# Nanobody substitutions against a flavin reductase-like protein

The binder covers a patch of helices, strands and loops on a flavin reductase-like domain-containing protein from Frigoribacterium. This surface mixes hydrophobic side chains with polar and charged ones.

Target sequence: MTLTTTLAPVDRSAFAVFPSGVAALAATGPAGPDGMVVSSFTVGASFDPPMVTFSARDDSATWARLREAPTLGVSVLAADQGELCLRLSSRTRAARFADVAYTTTPDGAVLLTGTPLRLECVVHREVPAGDHLVVILQVLGAEVDGSASPLVYHDTAFHSLQPIA

Starting nanobody: EVKLVESGGGLVQPGGSLRLSCAASGFDFGSYWMGWYRQTPGKQRDLVADIAIAGFIIYGDSVKGRFTISRDNTKNTVYLQMNSLKPEDTAVYYCAASNIFYPDRDYWGQGTQVTVSS

Modelled complex:
């Protein structure tokens, strides 16, 4: 006996139930640090060499500027950094990095302080997917802080993790 | 289809108050910065107020303490309470929306005129 079902057309709000991490993408630009936040960051696109992914809209002016940098910083945000996420997403571009603690690499990647994972990356490939680009990044180096717990985005709200007992 | 519809503009005396509303449809309201910008002829649109999830708010310097932005996610509506209005607040006020994770893609309403005149 085979059970079948017919699914409804996709409502974009359905994707809100999928929990995601939050990553900041940042690099030094002509006017100082520049960056954006994404909830589409994923590890494990390759392990040798190490590659990660995220998606950007194909018309993103911020991504168009960031992709010009020699290297790109990726910082996975910590559970206590919801306000930082919102600040980095501000429409007031000049305000995004005001009062934000960060370091830079020699090639200009911007890495946010206090984050559980910081990566320096180069763009390996950009793959069109509908109205987005799937961006594949090769990881050149990483720093891990195992004591910092990650920020989770789920149902349009910020959450922290709690281990299952 | 994203749609933003402003209401509540009009003519008011200096020192008076108005409340603007912006009804939004066609997107997940909770994932967005919602805000108000204003424009006088010949000038760029200036930030008035912007509000994100969890109540994170940014105000333009000239309106701090006089204007209050709020949002009702159940009604997909953002409000601007404007108190102690001055002639310099005269402008077309635009509702704006921008997704937190998709920068540089803004949606705009058609605007509502606010005129402060004695």

Numbering runs sequentially along each chain, rather than by an antibody scheme. All structures and outcomes here are computed, and none has been tested experimentally. Each step is compared with the baseline, the best design so far.

## 1. Asp50Gln

The binder's Asp50, in CDR2, forms a salt bridge with target Arg91. Does Asp50Gln make the nanobody a weaker predicted binder?

Prediction: Yes, much weaker. The variant cannot be placed confidently, probably because neutral glutamine cannot replace the charge pairing. Asp50 stays.

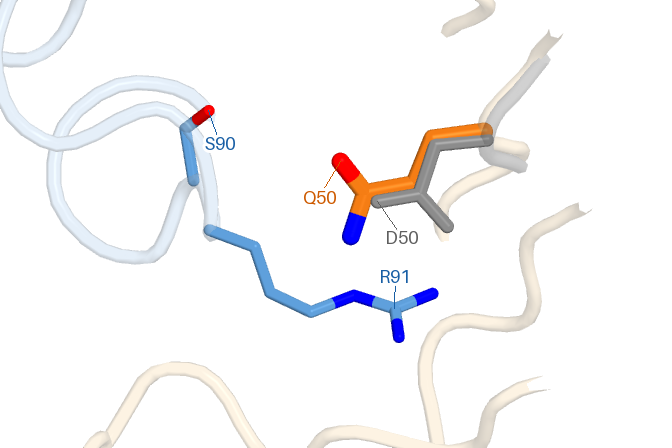
Asp50Gln overlaid on the baseline pose, with the old side chain gray, the new one orange, and target Ser90 and Arg91 blue. These views use one predicted model apiece and draw its polar contacts as dashes; only those that persist from model to model count as bonds in the text.

## 2. Gly30Gln and Phe101Ile

Gly30 in CDR1 grazes target Thr156, while Phe101 in CDR3 nestles against target Val37, Val38, Ser39, Cys85 and Tyr153. Would Gly30Gln with Phe101Ile strengthen the modelled grip?

Prediction: No, the grip weakens. No reliable pose emerges. Isoleucine may underfill the ring's pocket, though the two substitutions are not tested separately. Neither is kept.

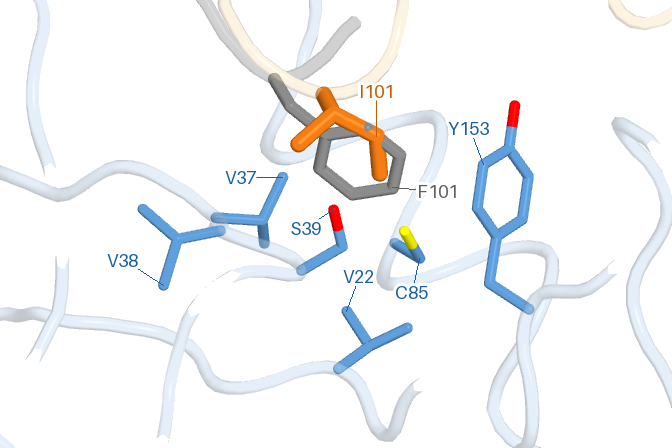
Phe101Ile among target Val22, Val37, Val38, Ser39, Cys85 and Tyr153.

## 3. Phe56Glu

Phe56 in CDR2 rests on target Glu83 and Leu86. If you tried Phe56Glu, what computed outcome would you anticipate?

Prediction: A decline. The binder's placement becomes uncertain. Glutamate probably covers the leucine poorly and is repelled by Glu83. The baseline stands.

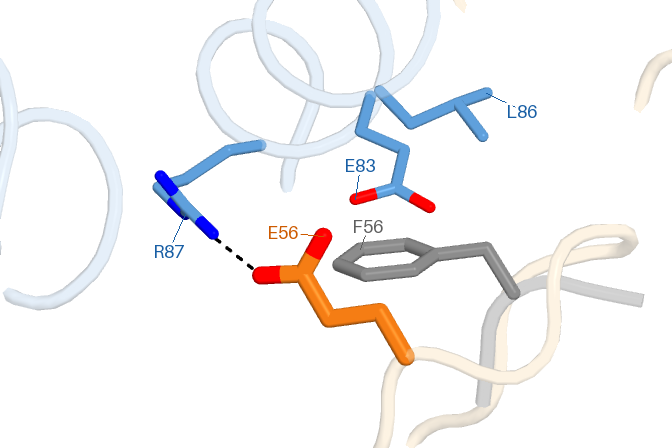
Phe56Glu beside target Glu83, Leu86 and Arg87.

## 4. Ser98Asp and Ile100Glu

In CDR3, Ser98 touches target Arg91, and Ile100 lies against target Leu86 and Ser89. Do Ser98Asp and Ile100Glu weaken or strengthen predicted binding?

Prediction: They weaken it greatly. There is no dependable structure to inspect. Burying a charge against leucine could be costly, but either substitution may contribute. Both are dropped.

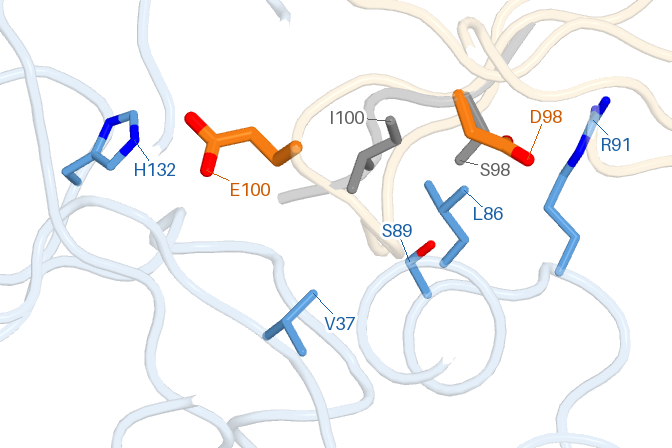
Ser98Asp and Ile100Glu overlaid on the baseline pose, near target Leu86, Ser89 and Arg91.

## 5. Phe101Arg

The binder's Phe101 occupies the pocket around target Val37, Cys85 and Tyr153. Is expected binding increased, decreased or unchanged by Phe101Arg?

Prediction: Sharply decreased. No convincing pose is found. Arginine is large, but its charge likely suits this mostly nonpolar pocket poorly. Phe101 stays.

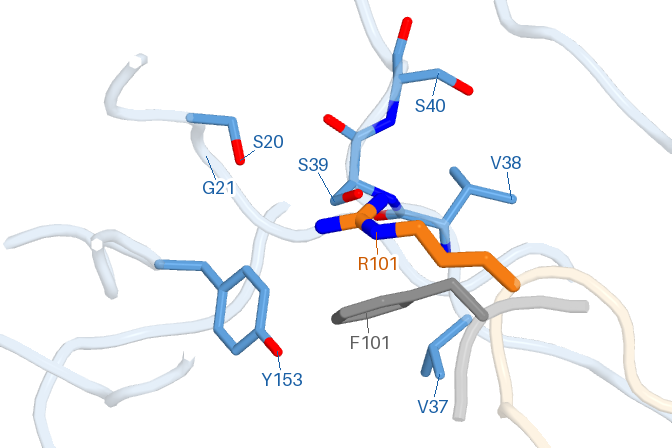
Phe101Arg overlaid on the baseline pose, near target Val37, Val38, Ser39 and Tyr153.

## 6. Gly30Gln, Ile53Met and Phe56Met

Binder Gly30 skims target Thr156. In CDR2, Ile53 contacts target Leu86 and Phe158, and Phe56 contacts target Glu83 and Leu86. Do Gly30Gln, Ile53Met and Phe56Met make a weaker predicted binder?

Prediction: No, a stronger one. All three positions keep their partners. Met56 adds target Arg87 and binder Phe101 adds target Val22, although binder Ser31 loses its hydrogen bond to target Tyr153. Flexible methionines may fit better around Leu86, but the credit belongs to the set, which enters the baseline.

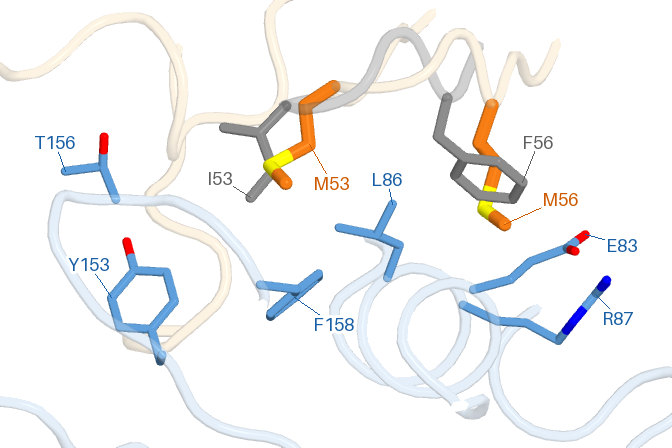
Ile53Met and Phe56Met with target Glu83, Leu86, Arg87 and Phe158.

## 7. Ala96Trp and Phe101Val

In CDR3, Ala96 scarcely reaches target Arg91, while Phe101 fills its pocket. Would Ala96Trp with Phe101Val strengthen the modelled grip?

Prediction: No, it weakens severely. The complex has no trustworthy pose. Valine may leave a cavity, and tryptophan may crowd the base of the loop. Neither is retained.

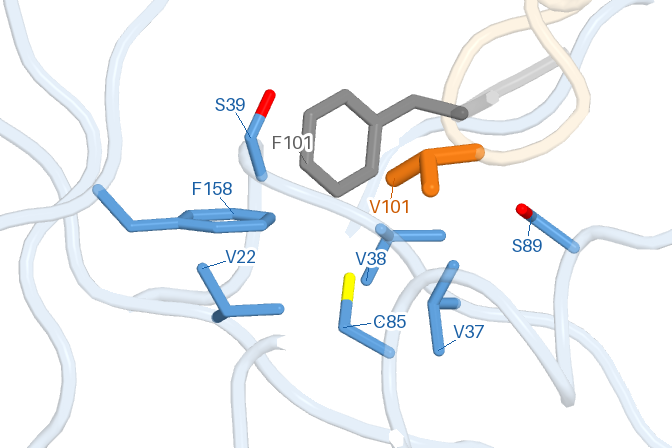
Phe101Val overlaid on the baseline pose, near target Val22, Val37, Val38 and Cys85.

## 8. Tyr102Asp

Tyr102 in CDR3 leans on target Arg57 and His132. What computed outcome would you anticipate from Tyr102Asp?

Prediction: An improvement. Aspartate gives up His132 but stays against Arg57 and forms a salt bridge with it. Charge pairing seems more useful here than aromatic bulk, perhaps because binder Arg105 also sits near that arginine. Asp102 joins the baseline.

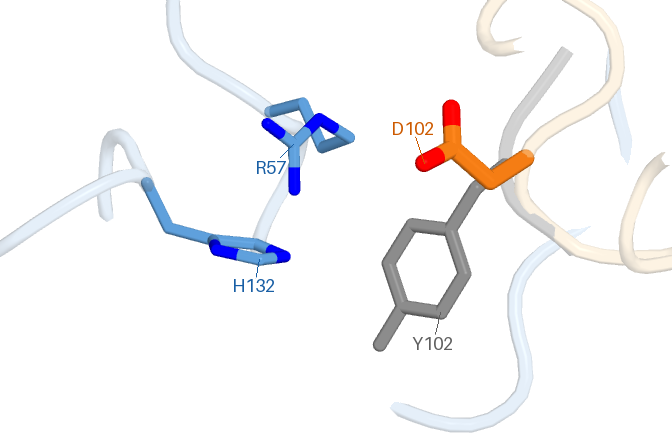
Tyr102Asp beside target Arg57 and His132.

## 9. Asp28Leu

Asp28 in CDR1 touches target Thr156. Does Asp28Leu weaken or strengthen predicted binding?

Prediction: Neither; it is about steady. Leucine keeps that contact and adds target Ser13 without clear benefit, suggesting a tolerant position. Asp28 remains.

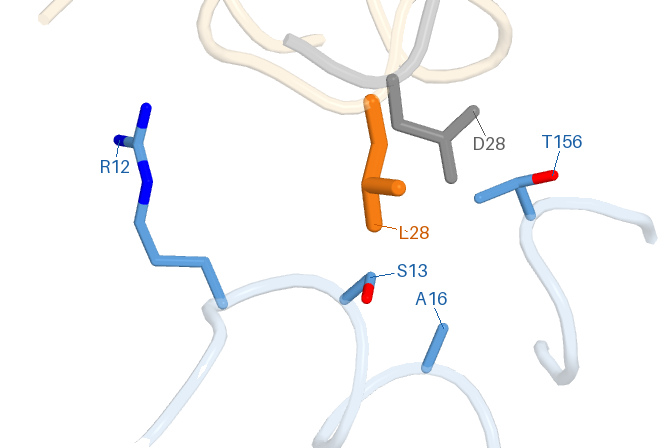
Asp28Leu near target Arg12, Ser13, Ala16 and Thr156.

## 10. Ile100His

The binder's Ile100 sits against target Leu86 and Ser89. How would you classify expected binding after Ile100His: increased, decreased or unchanged?

Prediction: Greatly decreased. Histidine touches the same residues, and binder Ser31 even regains its hydrogen bond to target Tyr153, so the contacts do not explain the drop. A polar ring may suit this spot less well than a branched hydrocarbon. Ile100 stays.

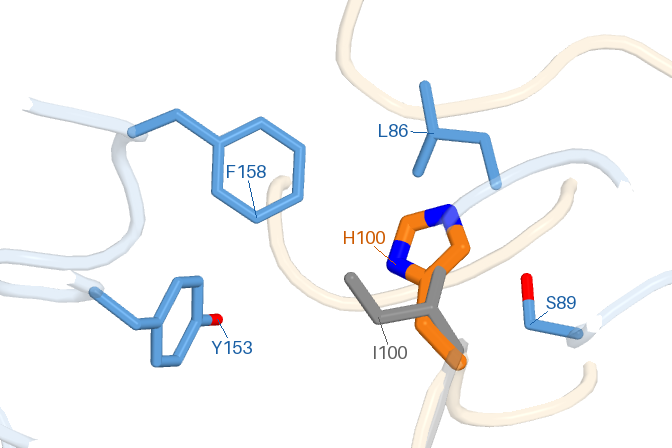
Ile100His with target Leu86, Ser89, Tyr153 and Phe158.

## 11. Gly35Ala, Met53Val and Ser98Asp

Gly35 in CDR1 brushes target Arg91, to which binder Ser98 hydrogen-bonds. Binder Met53 covers target Leu86 and Phe158. Do Gly35Ala, Met53Val and Ser98Asp make a weaker predicted binder?

Prediction: Yes, far weaker. Ala35 and Val53 make no consistent target contact. Asp98 and other binder residues touch Arg91, but its salt bridge with binder Asp50 disappears. Lost hydrophobic cover and disturbed charge pairing could both matter. The baseline holds.

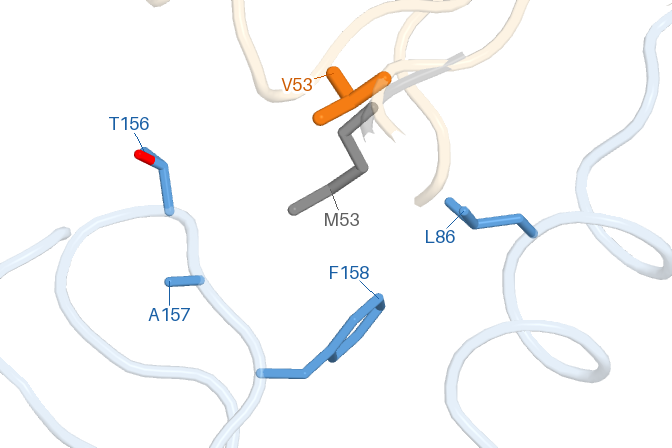
Met53Val near target Leu86, Thr156, Ala157 and Phe158.

## 12. Gly35Tyr and Asp102Gln

Binder Gly35 lies just within reach of target Arg91, and binder Asp102 pairs with target Arg57. Would Gly35Tyr with Asp102Gln strengthen the modelled grip?

Prediction: No, it weakens greatly. Gln102 touches Arg57 without a salt bridge. Tyr35 meets Arg91, while binder Trp33 loses its packing against target Ser89 and Ser90 and a backbone hydrogen bond. Crowding and lost charge are both plausible causes. Neither substitution is kept.

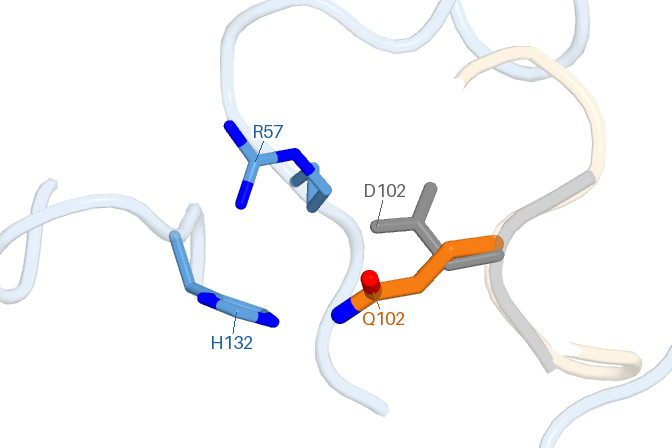
Asp102Gln beside target Arg57 and His132.

## 13. Ser31Gly and Ala54Leu

Ser31 in CDR1 rests on target Thr156, while Ala54 in CDR2 has no lasting target contact. If you tried Ser31Gly with Ala54Leu, what computed outcome would you anticipate?

Prediction: An improvement. Leu54 reaches target Gly82, Leu86 and Phe158. Gly31 makes only glancing contact, but neighbouring Gln30 gains a hydrogen bond to the target's Thr156 backbone. Binder Asp102 switches its salt bridge from target Arg57 to Arg12. Added hydrophobic cover may help, as may a more flexible CDR1. Both substitutions are carried forward.

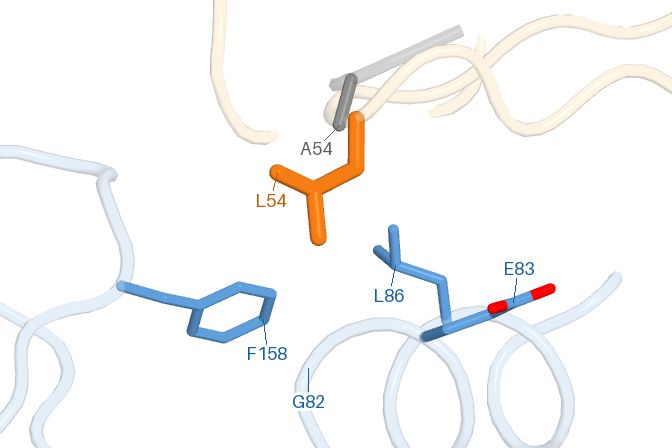
Ala54Leu with target Gly82, Glu83, Leu86 and Phe158.

## 14. Ala97Tyr

Ala97 in CDR3 makes only faint contact with target Arg91. Does Ala97Tyr weaken or strengthen predicted binding?

Prediction: It weakens it. Tyrosine still only grazes Arg91. Some contacts appear elsewhere, but binder Ile100 loses target Tyr153, and binder Asp104 loses a hydrogen bond to target Thr62. The added bulk may shift CDR3. Ala97 stays.

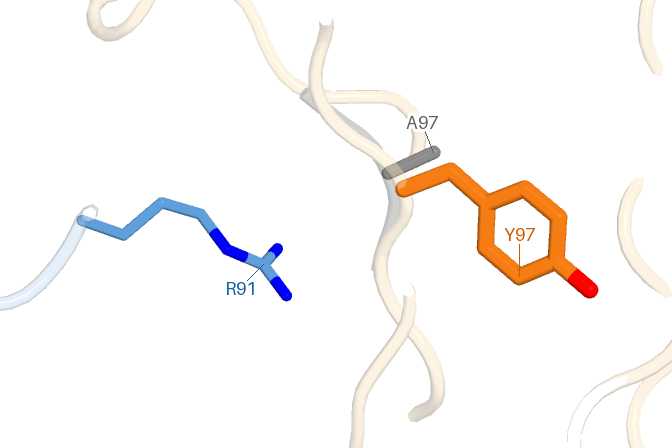
Ala97Tyr near target Arg91.

## 15. Asp28Leu, Met56Phe and Asp106Ile

Binder Asp28 touches target Ser13 and Thr156, and binder Met56 touches target Glu83 and Leu86. Asp106 in CDR3 forms a salt bridge with target Arg91. Is expected binding increased, decreased or unchanged by Asp28Leu, Met56Phe and Asp106Ile?

Prediction: Essentially unchanged. Leu28 keeps the same partners, Phe56 trades target Glu83 for Arg87, and Ile106 lies against Arg91 without the bridge. New Arg91 contacts from binder Ser98 and Pro103 may compensate. The baseline is retained.

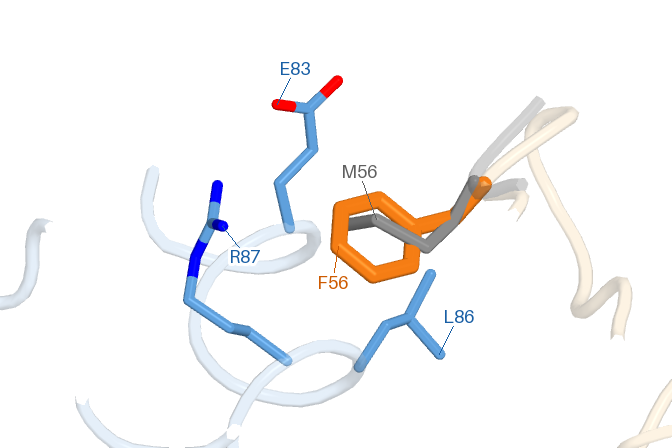
Met56Phe beside target Glu83, Leu86 and Arg87.

## The resulting design

The best design comes from step 13 and is predicted to bind far better than the start. It carries Gly30Gln, Ser31Gly, Ile53Met, Ala54Leu, Phe56Met and Tyr102Asp.

Final sequence: EVKLVESGGGLVQPGGSLRLSCAASGFDFQGYWMGWYRQTPGKQRDLVADIAMLGMIIYGDSVKGRFTISRDNTKNTVYLQMNSLKPEDTAVYYCAASNIFDPDRDYWGQGTQVTVSS

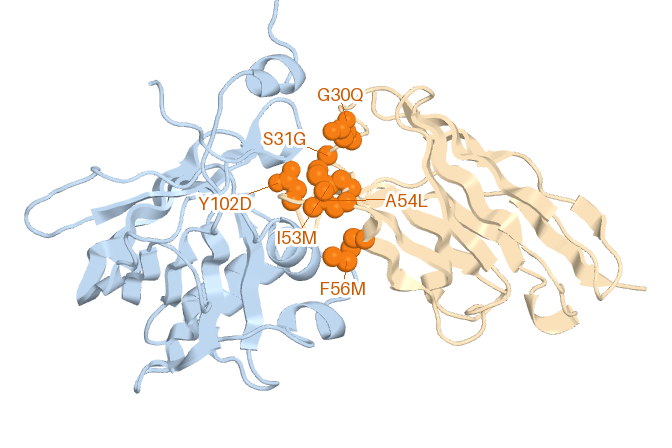
The final complex, with the target pale blue, the binder pale orange, and side chains that differ from the start as orange spheres.

## What this target wants

The predictions favor a hydrophobic centre. Binder Phe101 fills the pocket around target Val37, Cys85 and Tyr153, while binder Ile100, Met53 and Leu54 gather around target Leu86. Methionine or phenylalanine at binder position 56 completes that cover.

Around this centre, they favor acidic side chains facing target arginines: binder Asp50 for Arg91, and binder Asp102 for Arg57 or Arg12. The binder's Trp33 and Asp104 supply hydrogen bonds but are never varied, while its Asp28 and possibly Asp106 appear replaceable.

The predictions disfavor charged or polar residues at binder positions 100 and 101, and glutamate at 56. Variants with smaller side chains at 101, valine at 53, aspartate at 98, or added bulk at 35, 96 or 97 also fare worse, though among these only the substitution at 97 is tested alone.